# Reading a nanobody interface on a ferredoxin domain

The surface this nanobody covers is mostly helical, rich in charged side chains, and bordered by a short loop. It belongs to a (2Fe-2S) ferredoxin domain-containing protein from a Leptospiraceae bacterium.

Target sequence: MENYYESHIFVCENQREPGKRISCGNQNSLEIRNYLKSEVKGRGLSKKIRINSSGCLDRCEEGPVLVAYPKGDWFCIHNLEEAERFLENYVYSENKESISNLELKKTRE

Starting nanobody: QVQLVESGGGLVQAGDSLRLSCAASGRTDSIGTMAWFRQAPGKEREFVAAILSFSGKTYYADSVRGRFTISKDNAKNTVNLRMNSLKSEDTAIYYCAANSFDSDGDGDSPSAYDYWGQGTQVTVSS

In silico complex, binder last:
Amino acid sequence: MENYYESHIFVCENQREPGKRISCGNQNSLEIRNYLKSEVKGRGLSKKIRINSSGCLDRCEEGPVLVAYPKGDWFCIHNLEEAERFLENYVYSENKESISNLELKKTRE
Amino acid sequence: QVQLVESGGGLVQAGDSLRLSCAASGRTDSIGTMAWFRQAPGKEREFVAAILSFSGKTYYADSVRGRFTISKDNAKNTVNLRMNSLKSEDTAIYYCAANSFDSDGDGDSPSAYDYWGQGTQVTVSS
Repeated sequence: MENYYESHIFVCENQREPGKRISCGNQNSLEIRNYLKSEVKGRGLSKKIRINSSGCLDRCEEGPVLVAYPKGDWFCIHNLEEAERFLENYVYSENKESISNLELKKTRE
Repeated sequence: QVQLVESGGGLVQAGDSLRLSCAASGRTDSIGTMAWFRQAPGKEREFVAAILSFSGKTYYADSVRGRFTISKDNAKNTVNLRMNSLKSEDTAIYYCAANSFDSDGDGDSPSAYDYWGQGTQVTVSS
């Protein structure tokens, strides 16, 4: 085993006061995180897949964002349908191309 | 602060059907998963079925798949277990359980559940 978790996913839940820079928490990221964690637990995969909350990941304007390790792939997930597609095609299988529309660039520029 | 109350247990004959209900009250908006477990005399508490709050997806132990159906009535915050084709080995105390979205552990483990009902006895005579 090369990593403690096969997939370790960090969901930005940073919230800012109204009128400040946009934040993932103000874009319903808590609901996305709760969905992802609940589905992984229900499927019996908690020892292999970890879903964590994070503070600001410095990409809130592209949010709601999450990042998945060990690969370092970034995604924007807006609703529960997209969250389900992320799980089925990225986390549970190696079908990232089918959700390329949700993927964010890994590098600046 | 979730309270769970089971009902519907009883004595039935092998081959009969029975429906268990679990009413949830309190902070029900925090519930991530609701499940049924059972414990036969001299045995450990074992997973029976679970239903996820968001997706409504259901999961079953192999021993009951195809015979039992878990469902949820969101308007009444009630989870039901319809048990068909009952066998003597289904005799047990059936417990309703619930966890929050923040709970750790997989849904088929009793340790993953924060709230438990008092249990209802199901006895299947041959």

All structures and binding outcomes here are computed, not measured. Residues are numbered sequentially along each chain, without an antibody numbering scheme. Each swap is made in the binder and compared with the running best, and is carried forward only where stated.

## Trial 1: p.Asp104Gly

What happens when p.Asp104Gly removes an acidic side chain from CDR3?

Result: The swap is predicted to be deleterious. Asp104 forms salt bridges with target Lys37 and Arg50, which glycine cannot do. The variant has no reliable modelled pose, so the lost charge pairing is an inferred cause.

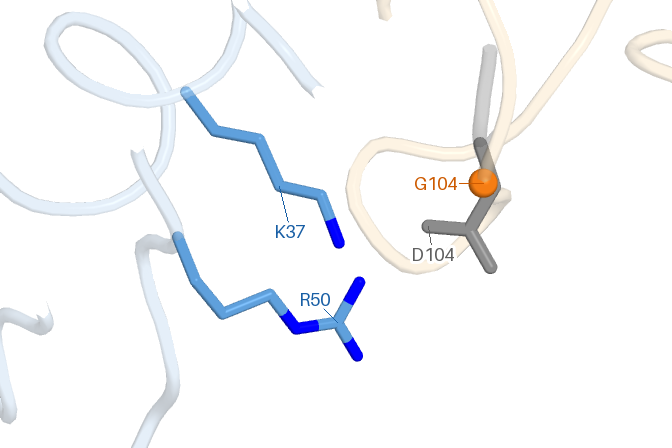
Close-up of p.Asp104Gly, with the old side chain gray, the new residue orange, and target Lys37 and Arg50 blue. These views use one predicted model apiece and draw its polar contacts as dashes; the text goes by what most predictions agree on, which may be fewer bonds.

## Trial 2: p.Gly107Ala

How does the design respond when p.Gly107Ala adds a methyl group to CDR3?

Result: It is predicted to bind far better, and Ala107 is carried forward. Glycine and alanine make the same backbone-to-backbone hydrogen bond with target Lys41, so this contact does not explain the gain. Alanine's more restricted backbone may help hold the loop in shape.

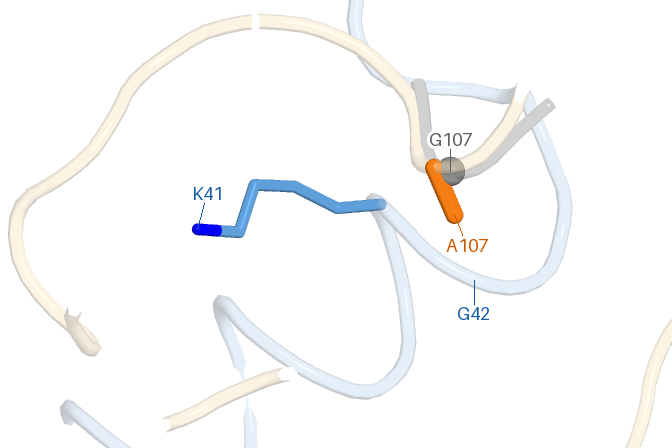
The p.Gly107Ala swap with target Lys41 and Gly42.

## Trial 3: p.Tyr59Asp

In CDR2, p.Tyr59Asp trades an aromatic ring for a short acid. What follows?

Result: Affinity is expected to fall sharply. Tyr59 rests against target Gly42 and Arg43, whereas aspartate keeps no lasting contact. Despite the nearby arginine, a negative charge seems a poor substitute for the ring's broad surface.

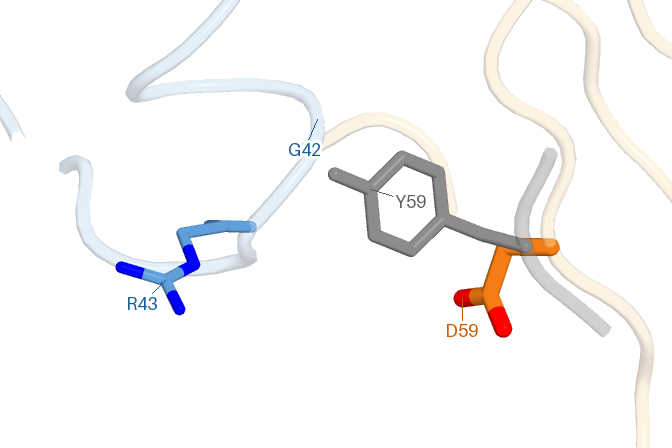
The p.Tyr59Asp swap with target Gly42 and Arg43.

## Trial 4: p.Ser103Thr

Does branching a CDR3 side chain through p.Ser103Thr matter?

Result: The swap is predicted to be neutral, and Ser103 stays. Either residue hydrogen-bonds to target Lys41 through its own backbone, which probably explains why the extra methyl matters little.

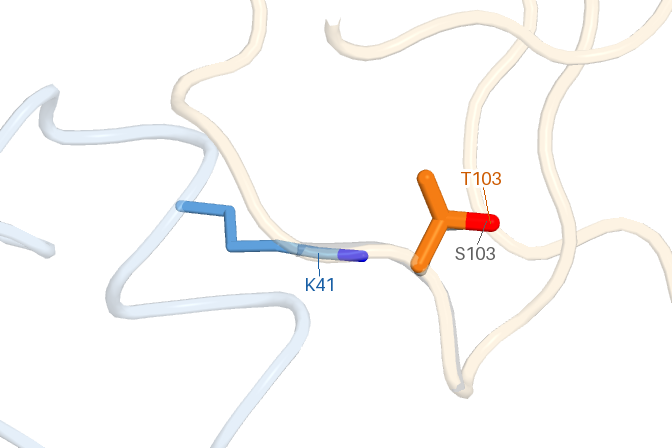
The p.Ser103Thr swap with target Lys41.

## Trial 5: p.Phe101His

What comes of p.Phe101His, which puts a smaller, more polar ring in CDR3?

Result: The variant is predicted to bind worse. Histidine lies against target Asn34 as phenylalanine does, but binder Phe54 loses touch with target Glu31 and Leu80. The larger ring may help seat the surrounding interface.

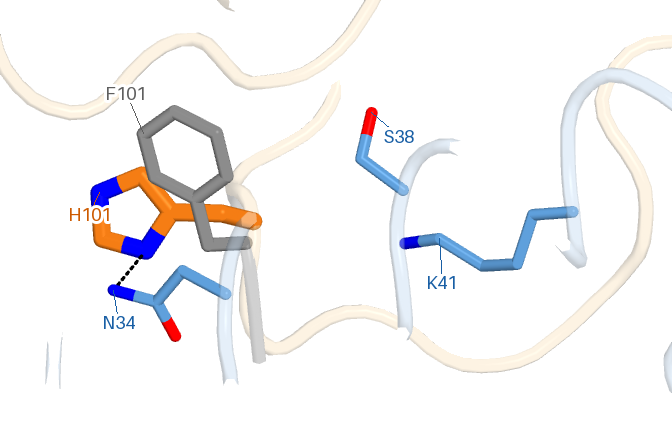
The p.Phe101His swap with target Asn34, Ser38 and Lys41.

## Trial 6: p.Phe101Gln

And if p.Phe101Gln places a flexible amide there?

Result: This is predicted to be strongly deleterious. The packing against target Asn34 disappears, and glutamine only grazes target Lys41. Together with histidine, this suggests that a ring matters here and that a nonpolar one serves better.

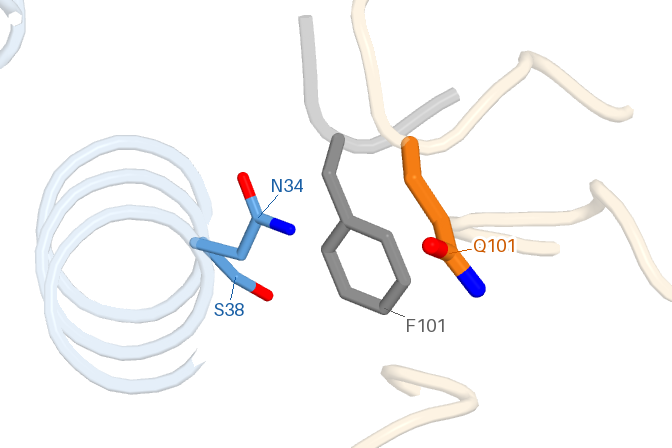
The p.Phe101Gln swap with target Asn34 and Ser38.

## Trial 7: p.Ser55His

How does CDR2 fare when p.Ser55His replaces a hydroxyl with a ring?

Result: The swap is expected to reduce affinity. Ser55 hydrogen-bonds to target Glu39, while histidine leans on target Tyr35 instead. The new packing apparently does not repay the lost bond to the carboxylate.

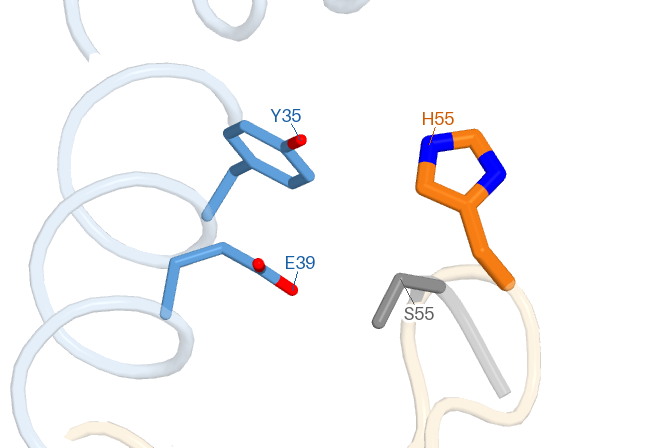
The p.Ser55His swap with target Tyr35 and Glu39.

## Trial 8: p.Tyr59Glu

Glutamate reaches farther than aspartate. What does p.Tyr59Glu do?

Result: Predicted binding is much worse. The ring covering target Gly42 and Arg43 is gone, and the variant cannot be placed with confidence. Neither acid appears able to stand in for that packing.

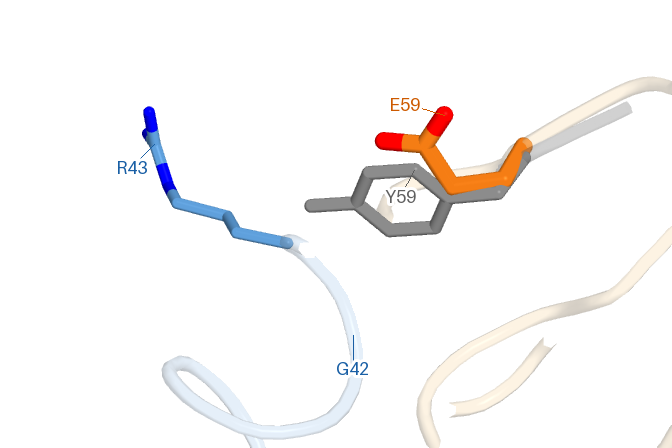
The p.Tyr59Glu swap with target Gly42 and Arg43.

## Trial 9: p.Tyr59Leu

What about a branched hydrocarbon at this position, p.Tyr59Leu?

Result: The design is predicted to bind worse. Leucine retains tyrosine's contact with target Gly42 but not with Arg43. This partial coverage may be why it costs less than the acids.

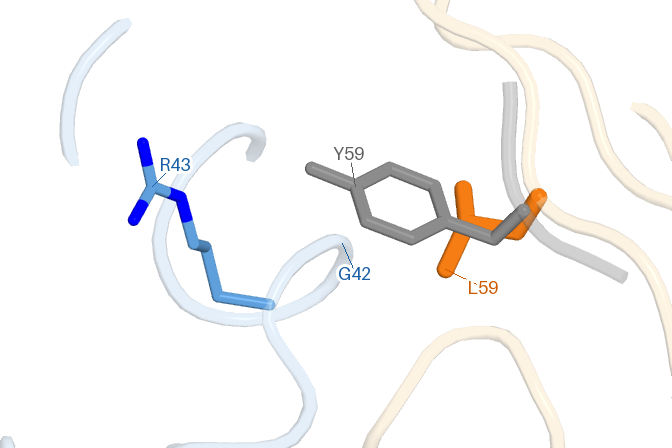
The p.Tyr59Leu swap with target Gly42 and Arg43.

## Trial 10: p.Leu52Phe

What is the effect of enlarging a nonpolar CDR2 residue with p.Leu52Phe?

Result: A large loss of affinity is expected. Leu52 sits against target Glu39 and Gly42, and no dependable pose emerges with phenylalanine. A rigid ring may be too bulky so close to the helix.

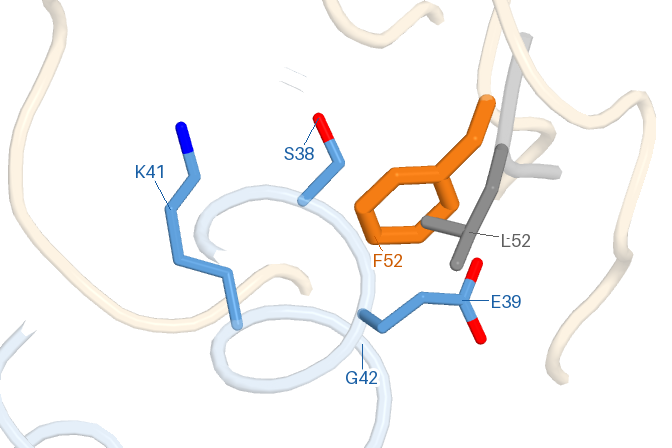
The p.Leu52Phe swap with target Ser38, Glu39, Lys41 and Gly42.

## Trial 11: p.Lys57Leu

In CDR2, p.Lys57Leu exchanges a positive charge for a nonpolar group. How does it compare?

Result: The swap is predicted to be highly deleterious. Lys57 forms a salt bridge with target Glu39 that leucine cannot supply. That loss is a plausible cause, although the variant's pose is uncertain.

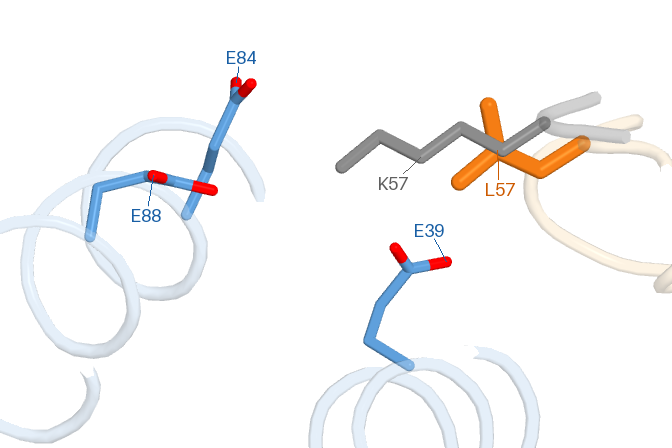
The p.Lys57Leu swap with target Glu39, Glu84 and Glu88.

## Trial 12: p.Leu52Met

Methionine is close to leucine in size but unbranched. What does p.Leu52Met change?

Result: The variant is predicted to bind far worse. Contact with target Gly42 persists, but packing shifts from target Glu39 to Ser38. Since phenylalanine also fares badly, the site seems to need leucine's shape as well as its nonpolar character.

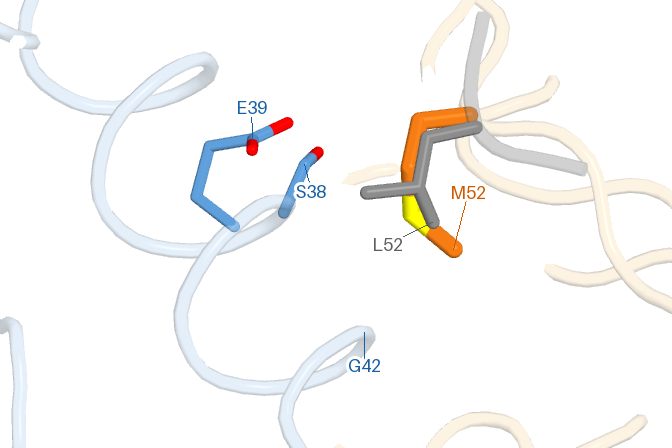
The p.Leu52Met swap with target Ser38, Glu39 and Gly42.

## Trial 13: p.Asp106Tyr

What follows when p.Asp106Tyr brings a large aromatic into CDR3?

Result: It is expected to reduce affinity greatly. Asp106 nestles against target Gly44 and Ser46, hydrogen-bonding to the backbone of target Leu45 and Ser46 and to the Ser46 side chain. Tyrosine yields no trustworthy pose and probably cannot mimic a compact carboxylate at this loop.

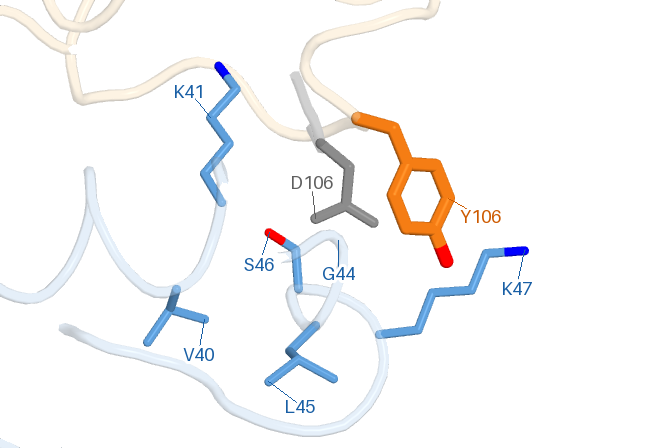
The p.Asp106Tyr swap with target Gly44, Leu45, Ser46 and their neighbours.

## Trial 14: p.Tyr59Met

How does a flexible nonpolar chain, introduced by p.Tyr59Met, perform in CDR2?

Result: Much weaker binding is predicted. Where tyrosine covers target Gly42 and Arg43, methionine merely brushes Gly42. Every replacement tried here lacks the ring, suggesting that a broad, flat surface is what counts.

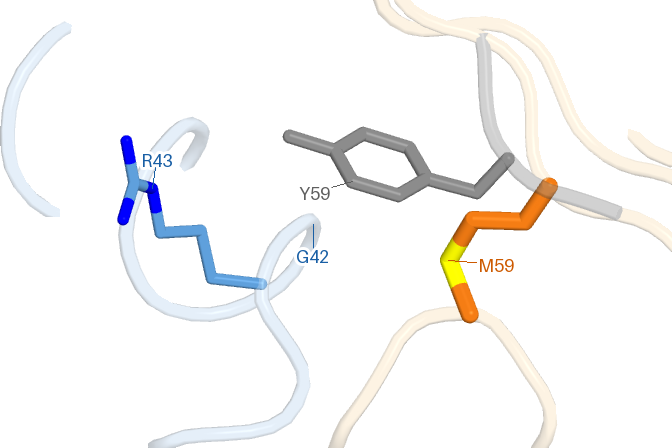
The p.Tyr59Met swap with target Gly42 and Arg43.

## Trial 15: p.Asn99Asp

What happens when p.Asn99Asp turns a CDR3 amide into an acid?

Result: The swap is predicted to be beneficial and joins Ala107 in the running best. Asn99 hardly meets target Lys41, whereas the similarly sized aspartate forms a salt bridge with it, a likely source of the gain.

Nearby contacts also shift. The binder's backbone gains hydrogen bonds from Phe101 to target Arg33 and Lys37, and from Ser103 to Lys37. Binder Asp102 loses its salt bridge with Arg33 and its backbone bond to Lys37.

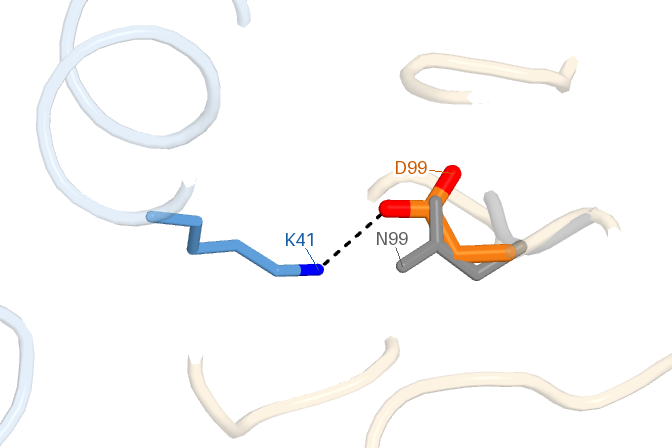
The p.Asn99Asp swap with target Lys41.

## Trial 16: p.Asp106Gly

How does CDR3 respond when p.Asp106Gly removes a side chain altogether?

Result: The design is predicted to bind far worse. Glycine has no carboxylate to bond with target Leu45 and Ser46, and its pose is unresolved. With both tyrosine and glycine disfavored, aspartate's hydrogen bonding appears important.

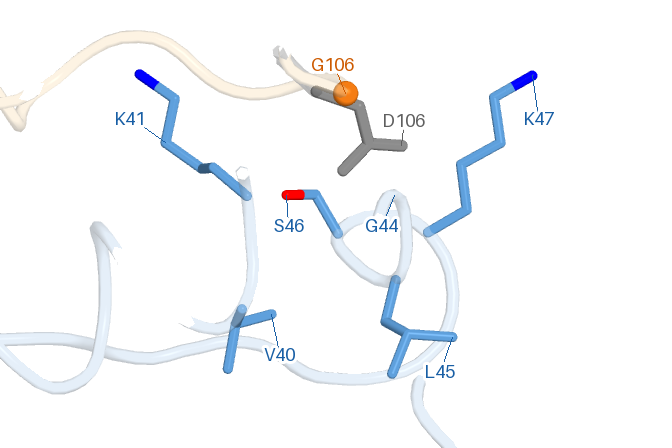
The p.Asp106Gly swap with target Gly44, Leu45, Ser46 and their neighbours.

## Trial 17: p.Ser55Asn

What does a longer polar side chain do in CDR2, as in p.Ser55Asn?

Result: Affinity is expected to drop. Asparagine preserves the hydrogen bond to target Glu39, but binder Leu52 loses its packing against target Gly42. As with histidine, a residue larger than serine may fit poorly here.

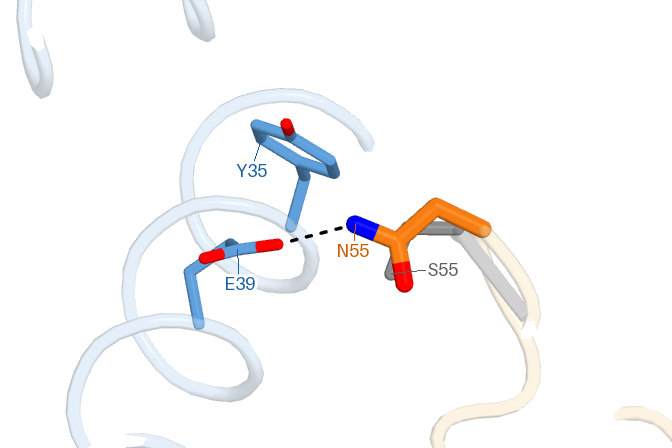
The p.Ser55Asn swap with target Tyr35 and Glu39.

## Trial 18: p.Phe54Tyr

What is the effect of p.Phe54Tyr, which adds a hydroxyl to a CDR2 ring?

Result: Predicted binding is essentially unchanged, so Phe54 stays. Both rings lie against target Glu31, Asn34, Tyr35 and Leu80, suggesting that the ring does the work. Binder Asp102 regains its salt bridge with target Arg33, without evident net benefit.

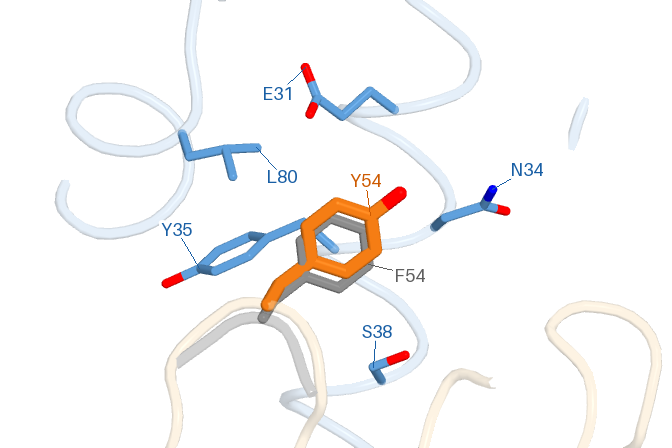
The p.Phe54Tyr swap with target Glu31, Asn34, Tyr35, Ser38 and Leu80.

## Trial 19: p.Thr33Ile

In CDR1, p.Thr33Ile makes a branched residue larger and nonpolar. What follows?

Result: The swap is expected to enhance affinity and is carried forward. Thr33 has no persistent contact, while isoleucine packs against target Lys41. Lysine's hydrocarbon stem probably offers it a suitable surface.

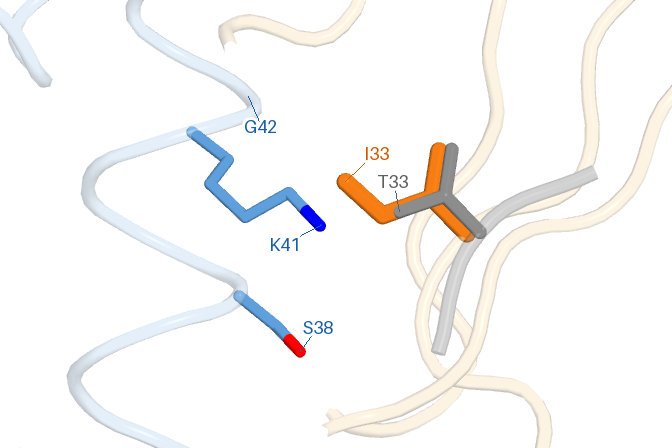
The p.Thr33Ile swap with target Ser38, Lys41 and Gly42.

## What this target wants from a binder

The overall best design combines p.Thr33Ile, p.Asn99Asp and p.Gly107Ala. It is predicted to bind far better than the start, with a confidently modelled interface.

Final nanobody: QVQLVESGGGLVQAGDSLRLSCAASGRTDSIGIMAWFRQAPGKEREFVAAILSFSGKTYYADSVRGRFTISKDNAKNTVNLRMNSLKSEDTAIYYCAADSFDSDGDADSPSAYDYWGQGTQVTVSS

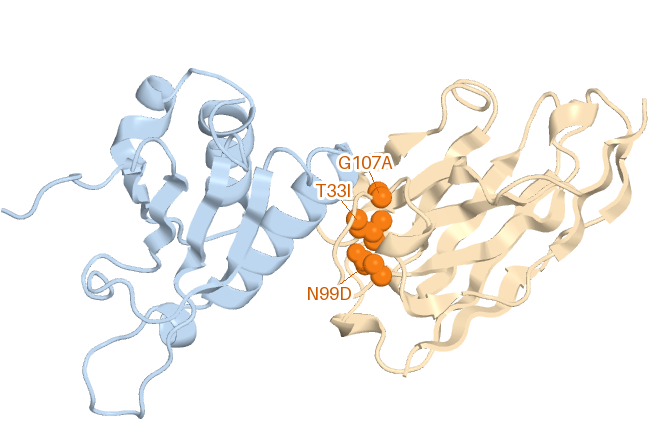
The whole final complex, with the target pale blue, the binder pale orange, and side chains that differ from the start as orange spheres.

The predictions favor surrounding target Lys41 with a nonpolar binder Ile33, an acidic Asp99, and backbone hydrogen bonds from Ser103 and Ala107. They also favor binder Asp104 opposite target Lys37 and Arg50, and binder Asp106 against the target loop from Gly44 to Ser46.

Along the helix, they favor aromatic rings at binder positions 54, 59 and 101 and leucine at 52, with the small Ser55 and positive Lys57 engaging target Glu39. Threonine at binder position 103 and tyrosine at 54 appear tolerated.

The changes to avoid in the binder, according to the predictions, are removing the charged side chains at 57, 104 or 106, giving up the ring at 59, making 101 polar, enlarging 55 and reshaping 52.